A minibinder against a bacterial NUDIX hydrolase

The site on this bacterial NUDIX hydrolase posed a mixed chemical problem. Its strands and a neighboring helix presented nonpolar side chains, bordered by charged residues and exposed backbone groups. A binder had to cover the oily surface while leaving the polar groups in reach of either water or a partner.

Target sequence: MSTAAADYRFCPRCGGKLSPRVLKEGEPFRLVCGACGFIFYLDPKVAACTICMLDGGIVLARRGIEPEIGKWVFPGGFVDRGESVTSAAVRETQEEVNLRVSLLGILDAYSFPGSDIVVIVYAADVVSGTLKACDECQEVRAFAPEALPWDELAFPSTRAALRDYLRRFFPRVRIPR

Starting binder sequence: DSNYPVNRMIEKIRKLKKEGAKLSLSAHPVTFTLEGKELPVVAVELEYTRPDGKKEKKYYPFSNEKKYERVKKEM

The predicted pose of the binder on its target:
């Protein structure tokens, strides 16, 4: 479920009440503070992720937090303000699966109607480390491309990016419908 | 640029040879873009058959062709 305007009641700037207003005809309502006039724009979040391989297997982490607890996703997370997308991708991989990676290049950006998140995925090469799950992950594992858990992937972006990765790197690997 | 994935693959190849496996190596180039530059990556497949007849494949993306050439020397 995407974050709705109704979830934001108070101005982050002054604590005043946010109310929806039409500021320009043909545009959606904006949240405006009645006290200070701050306009609170709802922007999408950006996640930066890596697909990397260790000993011939694609590294996935099993989610331990909502949404999609117990489902598999490649390492990644939200980009901090002021941080580059490439820096975030590398940092999140280290934090979540204990691998230092270097990026090989961007695979694609994944966004879908109705989603609050834009997911940017990089192909990456493992520089060092050994697999270790972070506190927010139930486990981490390297999956042979032929043995990927397609029915247990967390998000549409996870499936789309893994499909794109295999088509680019290993086109002879069969991808389920 | 790290030699870590090359070293791990070489270790795997050496171990498989010690176990009597029959090995096959193949590769193809993949071009990626990073920060506006095109980077040639090499997708490598190692196929091996152990003495018990079991067949397996391992997949390795390398950041350049020099890494692949080092792995080829171990075959």
């Amino acid at each position: 479920m995407s974050t709705a305007a109704a979830d934001y009641r108070f101005c982050p700037r002054c604590g005043g009440k946010l109310s929806p207003r039409v500021l320009k005809e043909g545009e959606p309502f904006r949240l405006v503070c009645g006290a200070c006039g701050f306009i609170f724009y709802l922007d999408p979040k950006v996640a930066a992720c890596t697909i990397c391989m260790l000993d011939g297997g694609i590294v996935l982490a099993r989610r331990g937090i909502e949404p999609e607890i117990g489902k598999w996703v490649f390492p990644g997370g939200f980009v901090d303000r002021g941080e580059s997308v490439t820096s975030a991708a590398v940092r999140e991989t280290q934090e979540e699966v204990n691998l230092r990676v270097s990026l090989l290049g961007i695979l694609d950006a994944y966004s879908f109607p109705g989603s609050d998140i834009v997911v940017i995925v990089y192909a990456a090469d493992v520089v060092s480390g050994t697999l270790k799950a972070c506190d927010e992950c139930q486990e981490v594992r390297a999956f042979a491309p032929e043995a990927l858990p397609w029915d247990e992937l967390a998000f549409p972006s996870t499936r789309a990016a893994l499909r794109d990765y295999l088509r680019r790197f290993f086109p002879r690997v069969r991808i389920p419908r | 640029d790290s030699n870590y994935p090359v070293n791990r693959m070489i270790e795997k190849i050496r171990k498989l040879k010690k176990e009597g496996a029959k090995l096959s190596l193949s590769a193809h180039p993949v071009t990626f873009t990073l920060e506006g530059k095109e980077l040639p990556v090499v997708a490598v497949e190692l196929e091996y058959t152990r003495p018990d007849g079991k067949k397996e494949k391992k997949y390795y993306p390398f950041s350049n062709e020099k890494k692949y050439e080092r792995v080829k020397k171990e075959m």

The 75-residue binder laid three strands across target Met53, Leu104, Phe169 and Phe170, while its helices made salt bridges with target Asp55 and Asp125. Every structure here was predicted, and every effect reflects a computed assessment of the interface rather than a measurement.

The substitution P61V, in the binder's third strand, gave a large predicted gain. Pro61 had rested against target Met53 and Phe169; valine kept these contacts and added Phe170. Binder Tyr59 gained a backbone hydrogen bond with target Gly56, and binder Glu45 a salt bridge with target Arg172, although some packing elsewhere was lost. Proline restricts the backbone and lacks an amide hydrogen, so its removal probably let the strand settle more favorably. Val61 was carried forward.

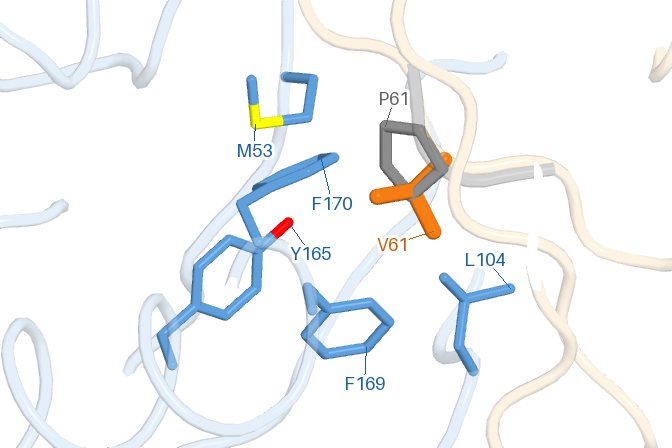
P61V beside target Met53, Phe169 and Phe170, with the old side chain in gray, the new one in orange and target residues in blue. Here and below, any dashes link polar atoms that lie close in one sampled model; only those that persist from model to model count as bonds in the text.

With P5A added in the first helix, the design ranked higher. Both proline and alanine only grazed target Asp125 and Val126, so the contacts did not explain the gain, though alanine may have suited the helix better. This mutant became the best design so far.

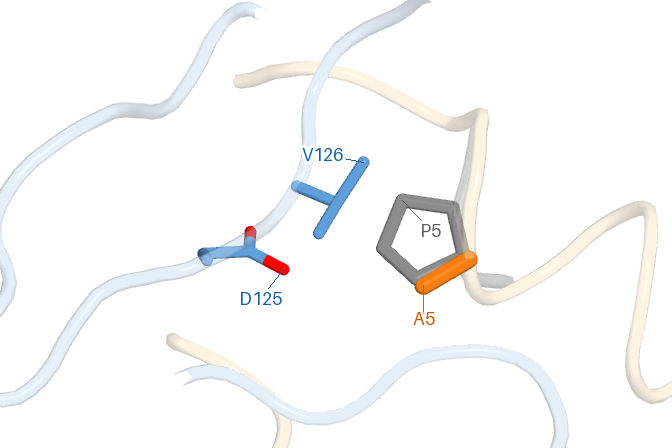
P5A near target Asp125 and Val126.

Together, R8Q, F32Y, E45D and K67T were predicted to destabilize the complex greatly. In the binder's first strand, Tyr32 lost the contacts that phenylalanine had made with target Ile106, Leu107 and Ala123, perhaps because a hydroxyl was poorly suited to that nonpolar patch. Binder Gln8 and Thr67 gave up the salt bridges to target Asp55 and Asp125, and the shorter Asp45 scarcely reached target Phe170. Any of these changes could have contributed, and none was kept.

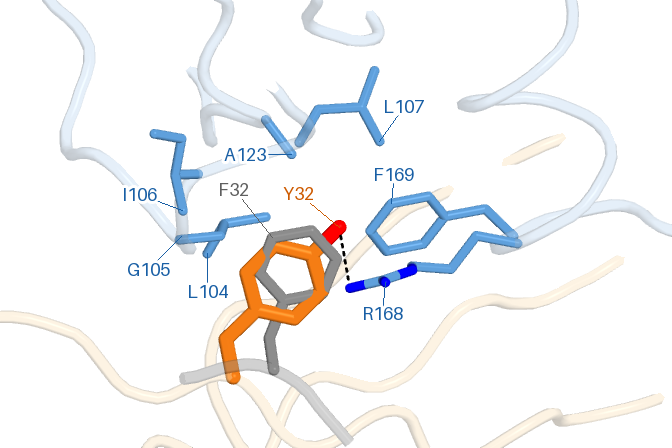
F32Y with target Leu104, Ile106, Leu107, Ala123 and Phe169.

A mutant combining F32L, L39K, D52S and K57T ranked higher. Binder Leu32 covered less than the ring had, retaining target Leu104, Gly105 and Phe169. Its neighbors gained contacts: Thr33 recovered the starting design's backbone hydrogen bond with target Ile106, Leu34 again met target Tyr122, and Glu35 hydrogen-bonded to target Thr86. A smaller side chain may have let this stretch lie closer, although F32L was not tested alone. Binder Lys39 loosened its predecessor's contact with target Leu104, and positions 52 and 57 made little or no contact before or after. All four substitutions entered the best design so far.

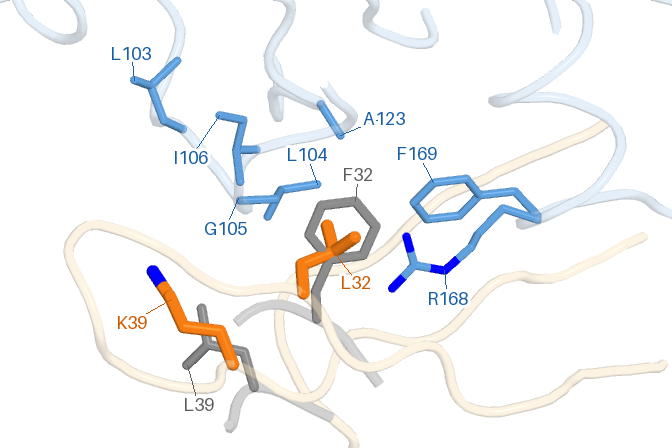
F32L and L39K with target Leu103, Leu104, Gly105 and Phe169.

V41I, in the second strand, left the ranking about the same. Isoleucine touched target Leu104 and Phe169 just as valine had, while nearby contacts were both gained and lost. The extra carbon apparently offered no net benefit, and Val41 stayed.

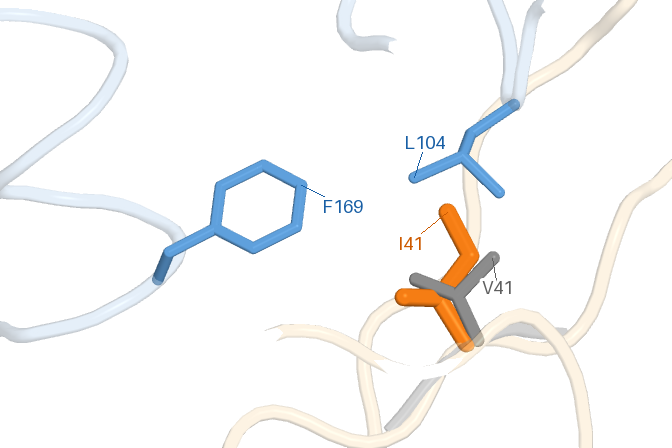
V41I with target Leu104 and Phe169.

A large predicted loss followed from L32F, T33I, A43L and E45S. The restored binder Phe32 reached target Ile106, Leu107 and Ala123 but left Leu104, and binder Ile33 preserved the backbone bond to target Ile106. In the second strand, Leu43 met the same target rings as alanine, Phe169 and Phe170, whereas Ser45 lost both the packing against target Phe170 and the salt bridge to Arg172. Crowding and the lost charge pair were both plausible causes. The set was discarded.

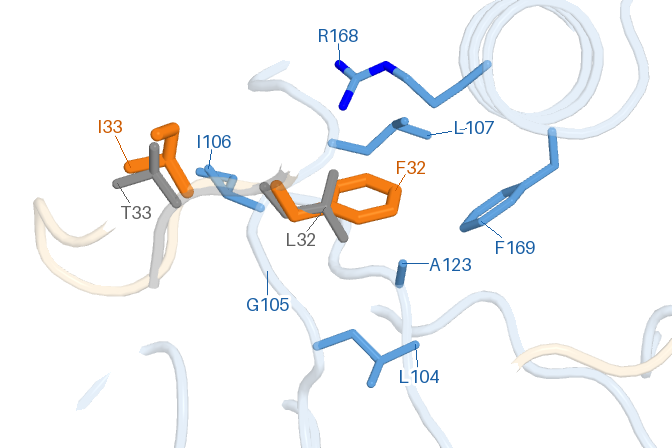
L32F and T33I with target Gly105, Ile106, Leu107 and Ala123.

The combination of H28Q, L32I, K39R and E47F made little predicted difference. Binder Gln28 hydrogen-bonded to the backbone of target Arg168 and Phe169, binder Arg39 did likewise with target Leu103, and Ile32 added contact with target Ile106. Against this, binder Phe47 could not keep glutamate's salt bridge to target Arg172. The changes may have cancelled or may each have mattered little, and they were not retained.

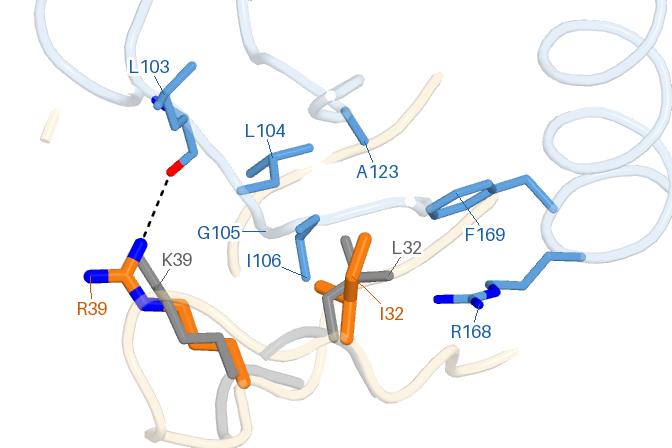
L32I and K39R with target Leu103, Leu104, Ile106 and Phe169.

On its own, L32I ranked level with the best design so far. The branched side chain again added target Ile106 to leucine's contacts, but binder Thr31 lost its backbone hydrogen bond to target Arg168, and binder Val61 traded target Met53 for Leu104. Either isomer seemed to fit, and leucine remained.

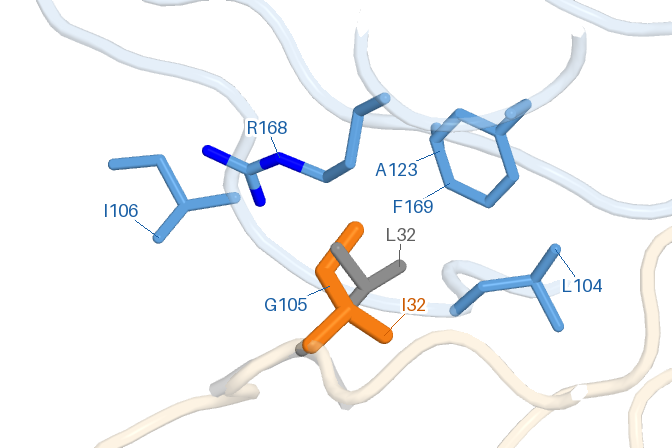
L32I with target Leu104, Gly105, Ile106 and Phe169.

The mutant carrying R8N, L32F, A43N and Y59L ranked far lower. In the third strand, binder Leu59 still touched target Pro145 and Phe170, but lost tyrosine's hydrogen bonds with Gly56 and Glu146 and its packing against Val173. Binder Asn8 gave up the salt bridge to target Asp55, and Asn43 put a polar amide against the target's aromatic pair, albeit with a hydrogen bond to the Phe169 backbone. Binder Phe32 again spread onto target Leu107 and Ala123. The cause could not be assigned to one substitution, and all were dropped.

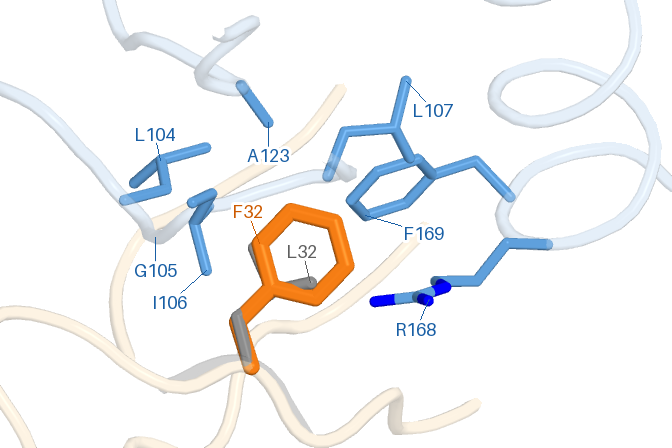
L32F with target Leu104, Leu107, Ala123, Arg168 and Phe169.

E47A, in the second strand, produced neither a clear predicted gain nor a loss. It removed a salt bridge to target Arg172, and binder Glu35 also parted from target Thr86. The bridge was probably dispensable because binder Glu45 still paired with the same arginine. The best design so far kept Glu47.

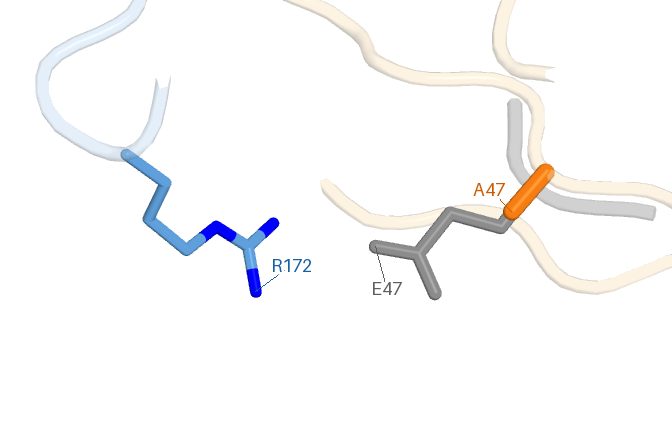
E47A with target Arg172.

Introducing A5V, V30M, L32T and E47D left predicted stability essentially unchanged. Binder Val5 made firmer contact with target Val126, Met30 took over valine's contacts with target Arg168 and Phe169, and Asp47 maintained the salt bridge to target Arg172. Binder Thr32 stayed against target Phe169 and exchanged its other packing for a hydrogen bond to the Leu104 backbone, suggesting that a small polar residue could be accommodated. None was carried forward.

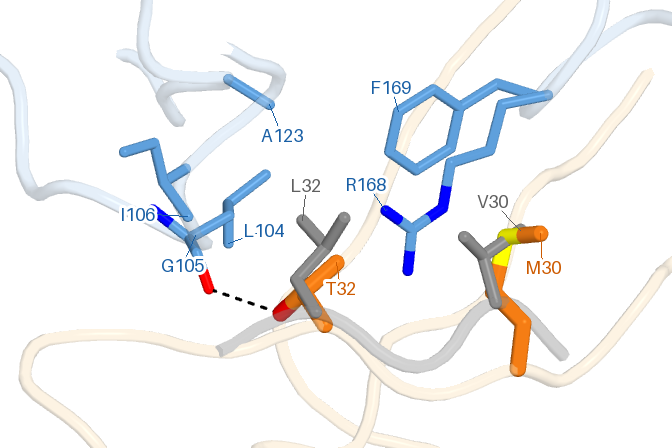
L32T and V30M with target Leu104, Arg168 and Phe169.

S2V, in the binder's amino-terminal loop, hardly moved the ranking. Serine had touched target Val127 and hydrogen-bonded to its backbone, whereas valine made no lasting contact. Binder Asp1 formed a backbone bond with that same target residue, which may have compensated. Ser2 was retained.

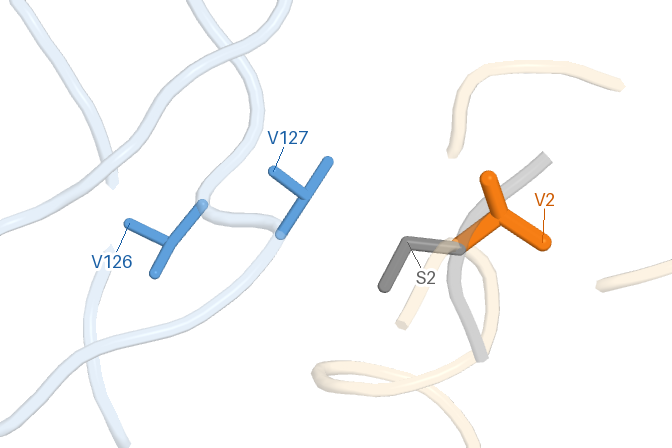
S2V near target Val126 and Val127.

The L32M mutant ranked alongside the best design so far. Methionine kept target Gly105 and Phe169 but not Leu104. Meanwhile binder Lys39 gained a hydrogen bond to the backbone of target Leu103, and binder Val41 lost contact with target Phe169. A flexible, unbranched chain thus appeared acceptable, but it did not displace leucine.

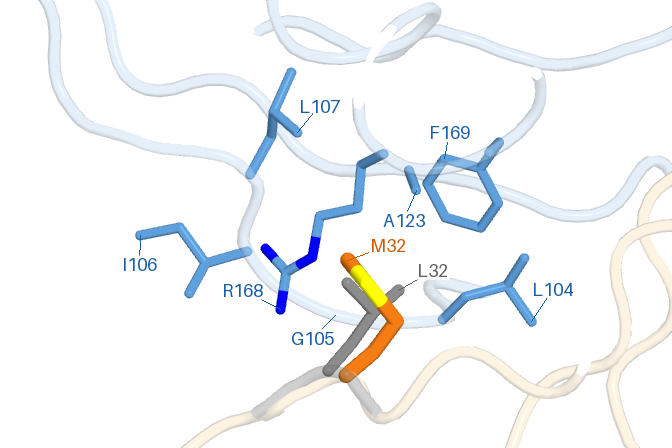
L32M with target Leu104, Gly105 and Phe169.

E35D, in the loop after the first strand, was predicted to be neutral. The shorter acid lost glutamate's hydrogen bond to target Thr86 and only brushed that residue. Such a bond may be worth little where water can take its place. Glu35 stayed.

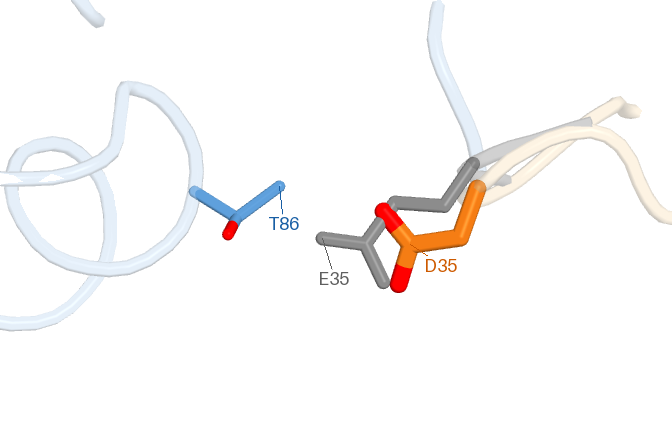
E35D with target Thr86.

No appreciable change in rank came from R8K, V30G, L34Y and V61L. Binder Lys8 did not sustain the salt bridge with target Asp55, and Gly30 lost valine's packing against target Arg168 and Phe169. Binder Tyr34 added contact with target Thr86, while Leu61 kept target Phe169 and exchanged Met53 and Phe170 for Leu104 and Tyr165. The new packing may have offset the losses, but the mutant was not adopted.

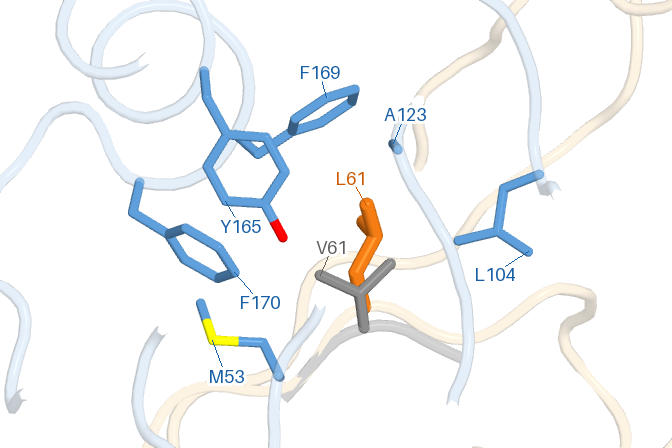
V61L with target Met53, Leu104, Tyr165, Phe169 and Phe170.

With V30Y in the first strand, the design ranked much as before. Tyrosine preserved the contacts with target Arg168 and Phe169 and added a hydrogen bond to the Arg168 backbone. Binder Thr31 and Ser26, however, lost their bonds to target Arg168 and Arg172, respectively. The exchange appeared roughly even, and Val30 remained.

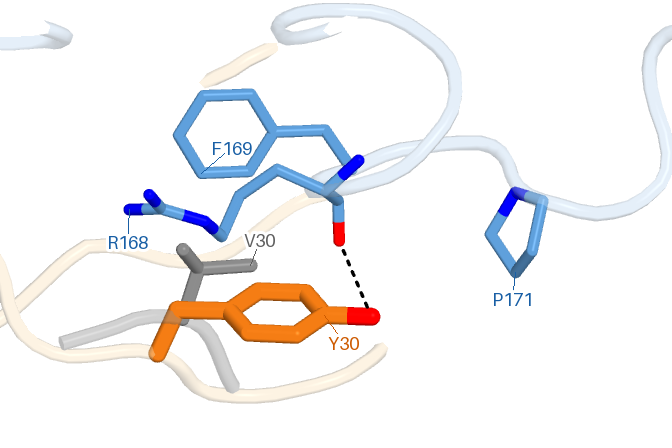
V30Y with target Arg168, Phe169 and Pro171.

The best design overall was the fourth mutant, which carried P5A, F32L, L39K, D52S, K57T and P61V. It ranked far higher than the starting design, and its interface was predicted with confidence.

Final binder sequence: DSNYAVNRMIEKIRKLKKEGAKLSLSAHPVTLTLEGKEKPVVAVELEYTRPSGKKETKYYVFSNEKKYERVKKEM

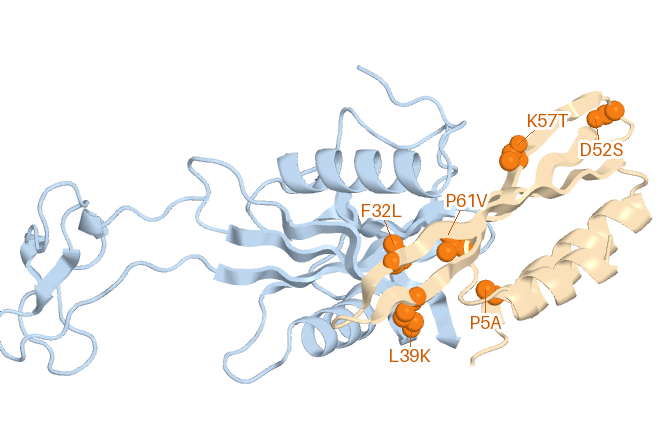
The whole final complex, with the target in pale blue, the binder in pale orange and the side chains that differ from the start as orange spheres.

For this target, the predictions favored strands bearing modest aliphatic side chains. Binder Leu32, Val41, Ala43 and Val61 covered target Met53, Leu104, Phe169 and Phe170, and Leu34 extended the patch to target Tyr122. Backbone hydrogen bonds from binder Thr33 and Tyr59 to target Ile106 and Gly56 flanked this core, while the rings of binder Tyr4 and Tyr59 supplied further packing. The clearest preferences were for valine over proline at binder position 61 and alanine over proline at position 5. Position 32 accepted leucine, isoleucine, methionine and, in combination, threonine.

The predictions also favored avoiding an aromatic ring at binder position 32, a larger residue at 43, and the replacement of Glu45 or Tyr59, although each of these lessons came only from combined substitutions. Binder Arg8 and Lys67 complemented the target's aspartates, but neither was shown to be essential. Positions 2, 30, 35 and 47 tolerated change, and adding or removing a hydrogen bond or salt bridge there made little difference to predicted binding.